Side-chain changes in a minibinder against a ChrR-like cupin protein

The starting design is a helical minibinder of 92 residues, set against a ChrR-like cupin domain-containing protein from Alphaproteobacteria. All structures and effects described here are computed predictions, and no binding was measured.

Target sequence: MPPPPRQWLEPEWEQVAAGIECKLLATDIERHRVSMLVRLAPGASYPAHTHAGAEELHLLDGELWIDERKLSPGDYNYGAPGASDQRVWSETGCTCVLVTSTKDMLR

Starting binder sequence: NNDNYSEEEILEIVISMLESLLTVKKKIKEVKKELEKDPDNEELLKILEELEEIAEDIIDAIFDFMEKYVKNPELEEELLRIILRYKRKMNQ

Predicted complex (target, then binder):
């Protein structure tokens, strides 16, 4: 039986930009994948960026704008590799799940 | 050359690459600010393109290095937390 001491422990929220925090969930460097929770405070925004790999986003709570597209809870957004978002922001705040390339952690 | 790095050496190497990336990212911000004043400046546009290519090469090098040498899940988690702290620095 594999040892239980490696049970998943609730990670901490880490600030990654003004008003934006992430919580690392699953990581797999070999497969270039990472999943995380992302939380935006009211009025927070993230500027233009280009995806290294595919990005899958599920909005859990609040509202999120990706460029001119508004997402509500339950909505899904797909960012293809090489695609650019000009602005990602929330007026009232939000929480989402993001599954993306590990290399996008530094973009 | 050496196929075995200690965990301390791995940390030092990754942090060194992250510091280089931070420097490049700050330069990119400076060039983008100058381009707002002079959007058709061909020399600045070329410099920006070169800097962004350098940044992407560094990011690739960081993750290629980690994929090759980081086998310990605890070290992996520590390095990813360090990466998030550098993401914050780059966004300041």
């Amino acid at each position: 039986m594999p040892p239980p001491p490696r049970q998943w422990l609730e990670p901490e929220w880490e600030q990654v930009a003004a008003g934006i925090e992430c919580k690392l969930l699953a990581t797999d460097i070999e497969r270039h994948r990472v999943s995380m929770l992302v939380r935006l405070a009211p009025g927070a925004s993230y500027p233009a960026h280009t995806h290294a790999g595919a990005e899958e986003l599920h909005l859990l709570d609040g509202e999120l704008w990706i460029d001119e597209r508004k997402l509500s809870p339950g909505d899904y957004n797909y960012g293809a590799p090489g695609a650019s978002d000009q602005r990602v922001w929330s007026e009232t705040g939000c929480t989402c799940v993001l599954v993306t390339s590990t290399k996008d952690m530094l973009r | 050359n050496n196929d075995n790095y200690s965990e301390e050496e791995i940390l030092e190497i990754v942090i060194s690459m992250l510091e280089s990336l931070l420097t490049v990212k700050k330069k990119i911000k400076e060039v983008k600010k100058e381009l707002e004043k002079d959007p058709d400046n061909e020399e600045l546009l070329k410099i920006l393109e070169e800097l962004e290519e350098i940044a992407e090469d560094i990011i690739d090098a960081i993750f290629d290095f980690m994929e090759k040498y980081v086998k310990n899940p605890e070290l992996e988690e520590e390095l990813l937390r360090i990466i998030l702290r550098y993401k914050r620095k780059m966004n300041q």

Three binder helices meet the target's T102 to R107 segment. From helix 1, L18 and L21 touch target L106, and K25 hydrogen-bonds to its backbone. On helix 2, I59 and F63 rest against target K103 and L106, D60 and D64 form salt bridges with target K103, and E56 pairs with target R107. Further along, binder M66 and E67 reach target I29 and E30. Helix 3 runs from target T27 and I29, past M105, to the strand carrying E14 to A17. Each mutant is made from the running best, initially this design, and compared with it.

D60L/L84S/N91P in the binder is predicted to weaken binding to the target greatly. No reliable bound arrangement emerges, so the new contacts are unknown. The changes remove the side chains that paired with target K103 (D60) and lay against target E14, V16, L24 and M105 (L84), and they put a helix-disrupting proline where N91 bonded to the backbone of target V16. Any of these could contribute, and the starting design is retained.

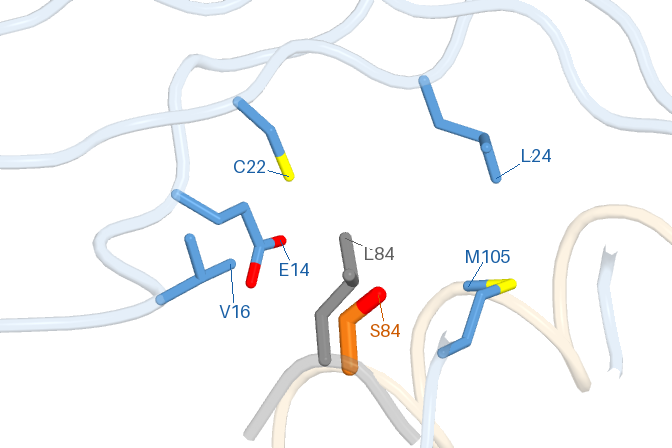
L84S beside target E14, V16, C22, L24 and M105, with the old side chain gray, the new one orange and the target residues blue. The close-ups each come from a single predicted structure, whose polar contacts are dashed; the text goes by what most predictions agree on, which may be fewer bonds.

Carrying D60Y/F63M/K87G, the binder is expected to attach about as firmly as before. Binder Y60 loses the salt bridge to target K103, M63 keeps K103 but trades target T102 and L106 for H32, and G87 only grazes target V16. Binder L18 and L21 also leave target L106. New contacts may compensate: binder E56 pairs with target K103, K25 bonds to the backbone of target R107, and I62 reaches target L106. The changes are not kept.

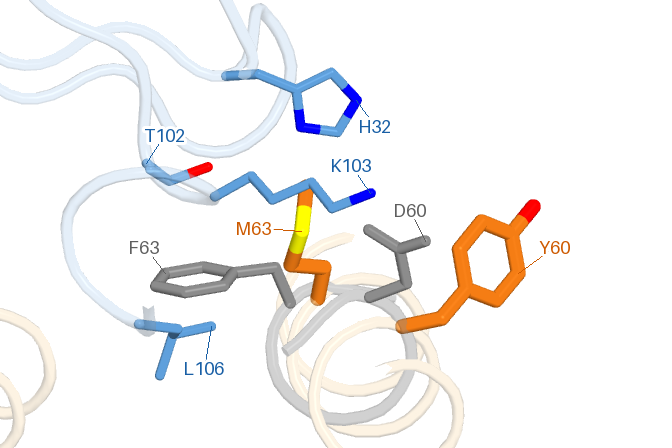
F63M and D60Y with target H32, T102, K103 and L106.

Once K87M is made, the predicted interaction with the target is strengthened. The lysine on helix 3 touched target V16 and Y46 and hydrogen-bonded to Y46 and the backbone of M105 and R107. Methionine gives up those bonds and lies against target V16 and M105, while binder K25 and I59 gain contact with target R107. A flexible nonpolar chain probably suits this site because it avoids the cost of stripping water from a charge. This mutant becomes the running best.

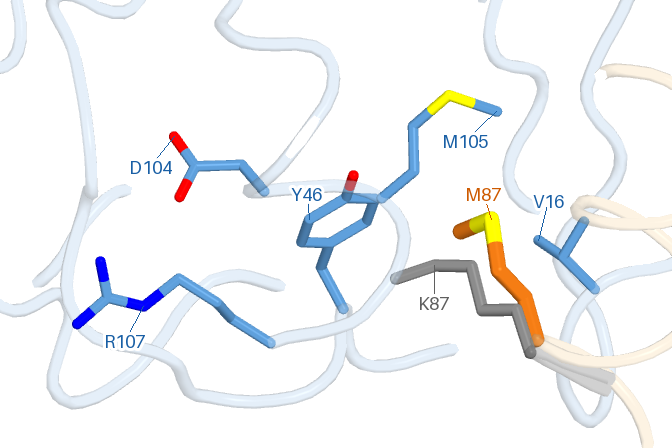
K87M with target V16, Y46, D104, M105 and R107.

K25M in the binder is predicted to weaken binding. The lysine on helix 1 donated hydrogen bonds to the backbone of target L106 and R107, whereas methionine makes no lasting contact. Helix 2 also changes partners: target K103 loses binder I59 and D60 and pairs with D64, and binder E67 gains target I29 and H32. The lysine's amino group appears to anchor the end of the target chain, and K25 stays.

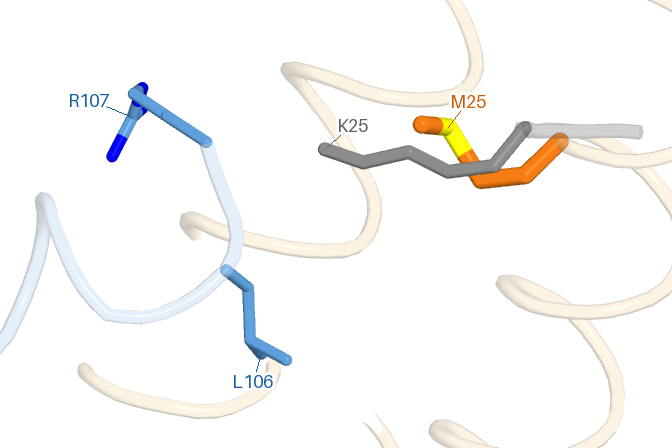
K25M with target L106 and R107.

Carrying K25E/M87F/R88K, the binder is expected to attach less firmly. Binder E25 loses the backbone bonds to target L106 and R107, and F87 keeps target V16 but exchanges M105 for L106 and R107. Binder K88 still touches target Q15 and V16, though the backbone hydrogen bond to V16 is gone. New salt bridges from binder D60 to target R107 and from D64 to target K103 do not rescue the mutant, which is discarded. The result agrees with a need for K25, but does not isolate it.

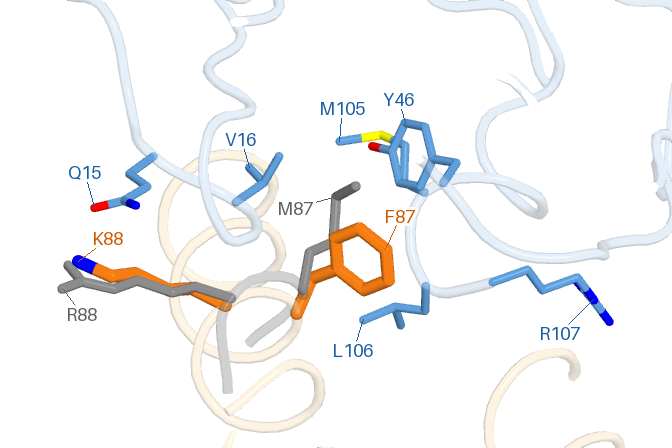
M87F and R88K with target Q15, V16, Y46, M105, L106 and R107.

Once N41D is made, the modelled interaction is essentially preserved. This position lies in a binder loop, and neither asparagine nor aspartate holds a contact with the target. The added charge seems to matter little here, and the change is not adopted.

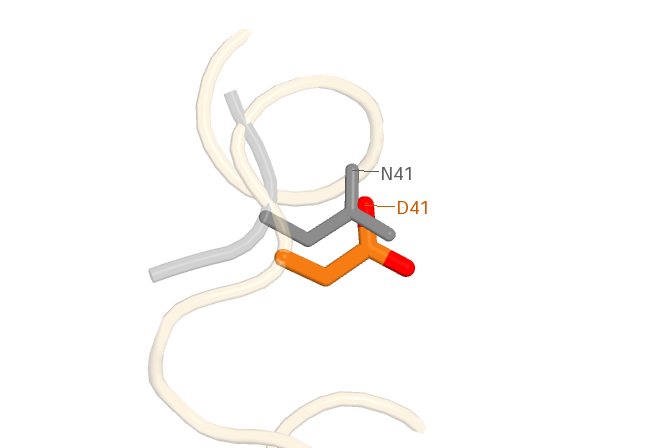
N41D, with no target residue near enough to be drawn.

D60Y alone in the binder is predicted to weaken binding. The tyrosine on helix 2 touches target K103 but cannot form the aspartate's salt bridge, which suggests that charge pairing is worth more here than surface contact. The same change was tolerated alongside F63M/K87G, perhaps because binder E56 took over the pairing in that mutant. D60 is retained.

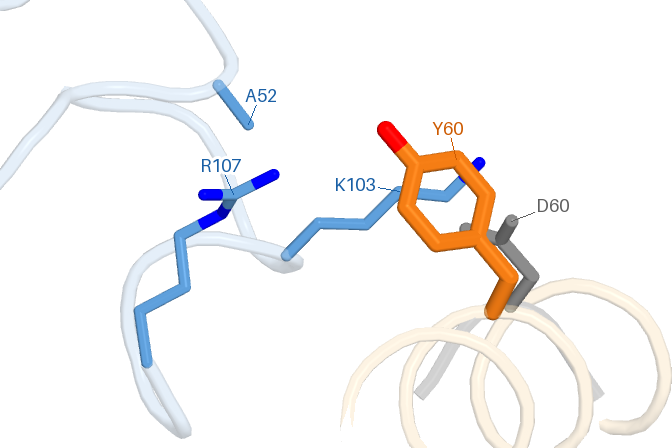
D60Y with target A52, K103 and R107.

Carrying D60E, the binder should attach with about equal firmness, according to the prediction. Glutamate keeps the salt bridge to target K103, and its longer chain also rests against that lysine. Taken with D60Y, this suggests that the negative charge matters more than side-chain length. The running best is unchanged.

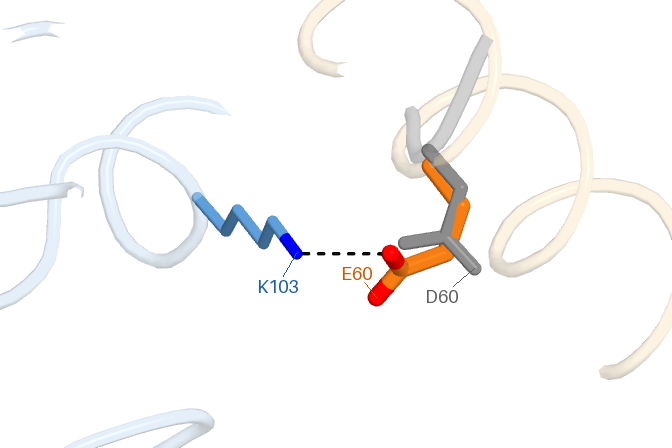
D60E with target K103.

Once L84W is made, the predicted interaction is severely undermined. The leucine on helix 3 touched target E14, V16 and M105. Tryptophan keeps these, adds target C22 and L24, and hydrogen-bonds to E14, but binder L80 and I83 both lose target M105. The large ring probably props the helix away from M105, so gains at one residue come at the expense of its neighbors. L84 stays.

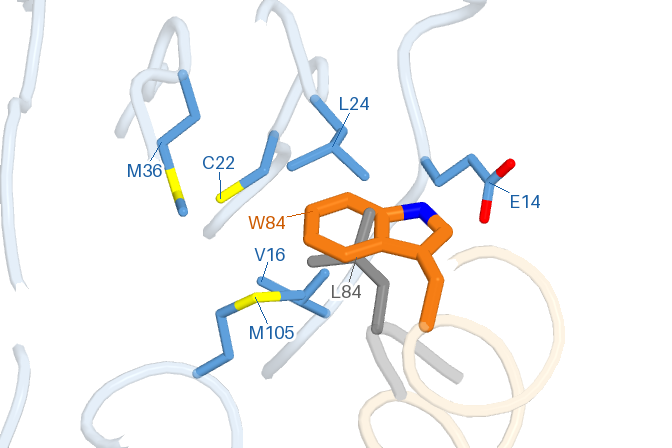
L84W with target E14, V16, C22, L24, M36 and M105.

E67V in the binder is predicted to strengthen binding. Both glutamate and valine at this helix 2 position touch target E30, so the contacts alone do not explain the gain. A likely reason is that valine removes the repulsion between two neighboring acids. The change joins K87M in the running best.

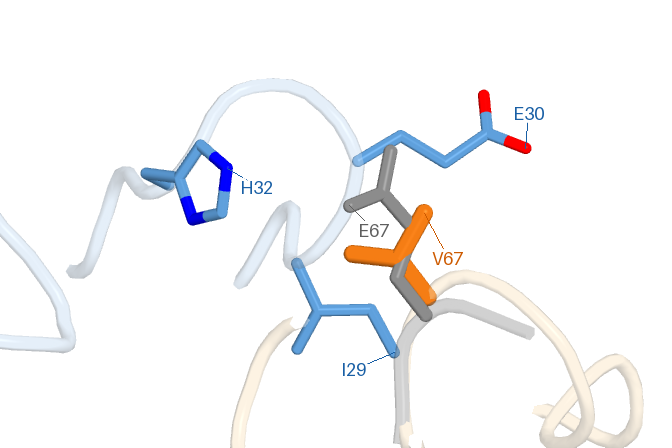
E67V with target I29, E30 and H32.

Carrying E56W, the binder is expected to attach less firmly. The glutamate on helix 2 formed a salt bridge with target R107, while tryptophan lies against R107 and target T50. An aromatic ring can interact favorably with arginine, but here it seems a poor substitute for the opposite charge. E56 is retained.

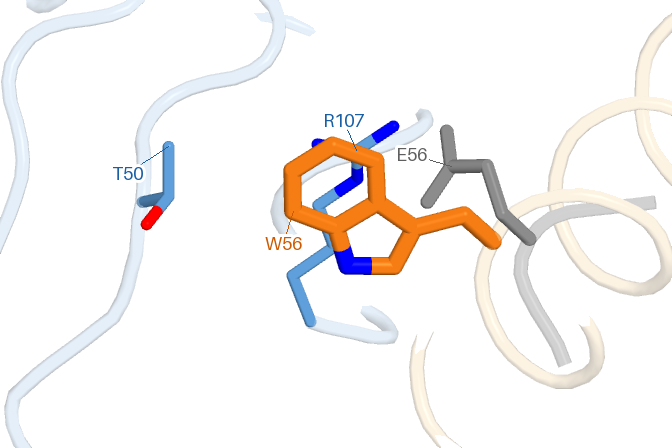
E56W with target T50 and R107.

Once K71R/E76D/I83L is made, the modelled interaction stays much as in the running best. In a binder loop, R71 loses the lysine's marginal contact with target E30. On helix 3, D76 still touches target I29 but moves its hydrogen bond from target T27 to the I29 backbone, and L83 keeps target M105 and L106. Binder L79 gains target I29, and L80 gains target L24 and V34. These conservative changes rearrange contacts without a clear net benefit and are not kept.

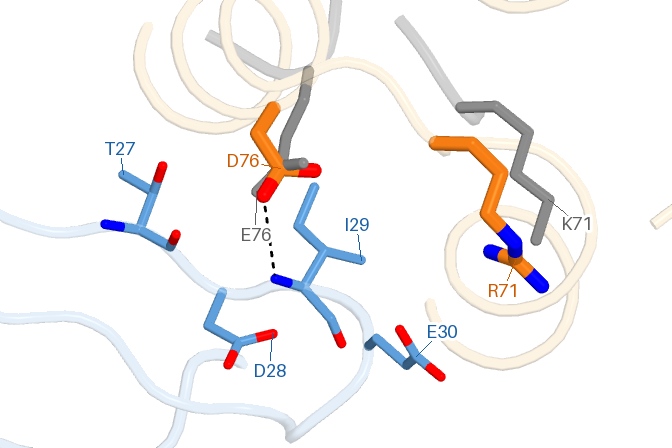
E76D and K71R with target T27, D28, I29 and E30.

V67K in the binder is predicted to weaken binding. Like valine, lysine touches target E30, but it forms no salt bridge despite the opposite charge. Since glutamate also fares worse than valine, relief of repulsion may be only part of the explanation, and the site may disfavor a charged side chain of either sign. V67 stays.

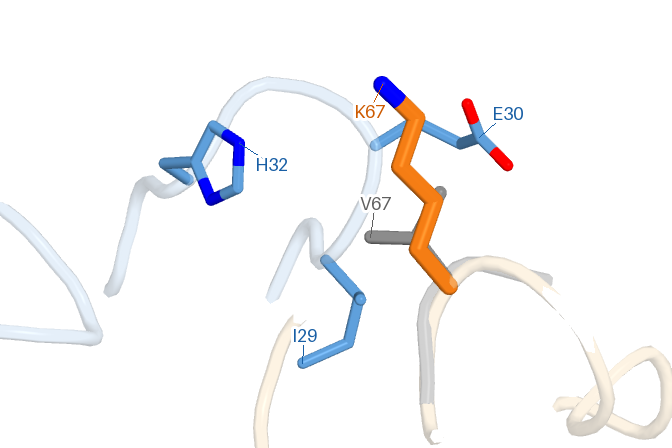
V67K with target I29, E30 and H32.

Carrying Y5E, the binder is expected to attach about as firmly as the running best. Neither side chain in this loop near the binder's N-terminus engages the target. Binder L80 loses target M105 and L84 loses target V16, with no evident link to the change and little overall effect. The mutant is set aside.

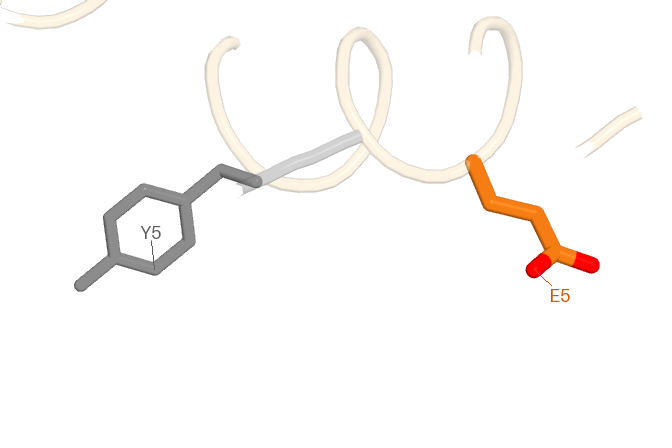
Y5E, with the old binder overlaid on the new pose and no target residue near enough to be drawn.

Once I83T is made, the predicted interaction is largely preserved. Threonine on helix 3 touches target M105 and L106 as isoleucine did, although binder L80 again loses target M105 and L84 loses target V16. Threonine is also branched and keeps a methyl group, which may be enough for this position. The change is not carried forward.

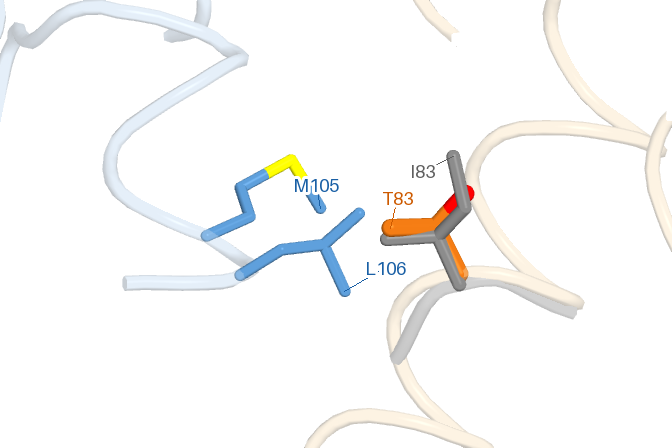
I83T with target M105 and L106.

I47E/L80F/R81Y in the binder is predicted to strengthen binding. Position 47 on helix 2 makes no lasting target contact before or after. On helix 3, L80 touched target T27 and M105, and F80 extends this to L24, I29 and T102. Binder R81 only brushed target L24, whereas Y81 lies against both L24 and E14. Binder E56 also makes closer contact with target R107. The rings plausibly cover the largely nonpolar patch more fully, though no change is tested alone. All three enter the running best.

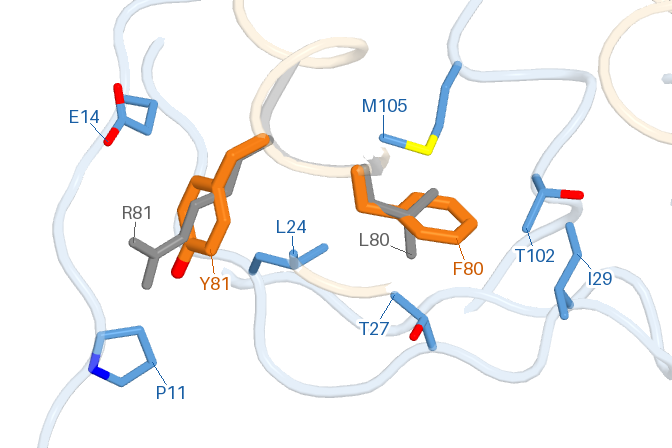
L80F and R81Y with target P11, E14, L24, T27, I29, T102 and M105.

Carrying V67Y, the binder is expected to attach with roughly equal firmness. In the running best, V67 now rests against target I29, and tyrosine touches both I29 and E30. A large uncharged residue thus does about as well as a small one, consistent with charge mattering more than size here. V67 is retained.

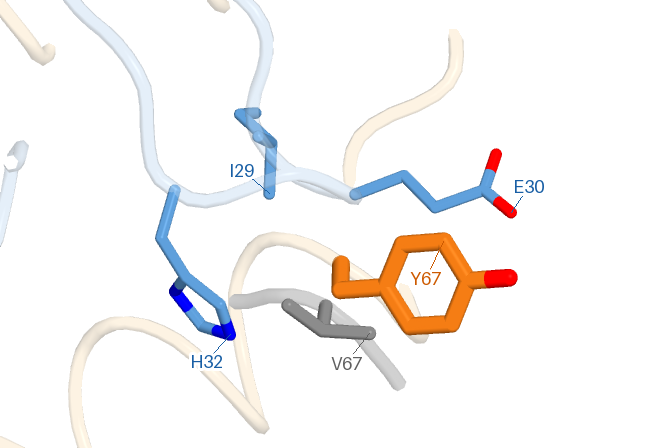
V67Y with target I29, E30 and H32.

The best design overall carries I47E/E67V/L80F/R81Y/K87M. It is predicted to bind far better than the starting design, and its interface is modelled with confidence.

Final binder sequence: NNDNYSEEEILEIVISMLESLLTVKKKIKEVKKELEKDPDNEELLKELEELEEIAEDIIDAIFDFMVKYVKNPELEEELFYIILRYMRKMNQ

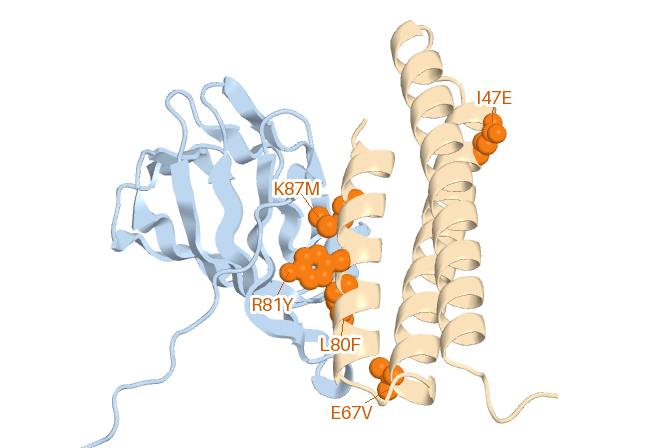
The final complex, with the target pale blue, the binder pale orange and the side chains that differ from the start as orange spheres.

For this target, the predictions favor a nonpolar core flanked by specific charges. Binder L18, L21, I59, F63, I83 and M90 surround target L106, while F80, I83, L84 and M87 cover target M105. Methionine is preferred to lysine at binder position 87, and aromatic residues at 80 and 81 are favored as part of a joint change. Position 83 tolerates threonine, and position 84 suits leucine far better than tryptophan. Position 67, beside target I29 and E30, does best uncharged, as valine or tyrosine.

Around that core, the predictions favor lysine at binder position 25 for the backbone of target L106 and R107, glutamate at 56 for target R107, and either acid at 60 for target K103. They argue against replacing these charges with nonpolar or aromatic side chains, placing a charge at 67, or crowding position 84, even when the new residue touches more of the target.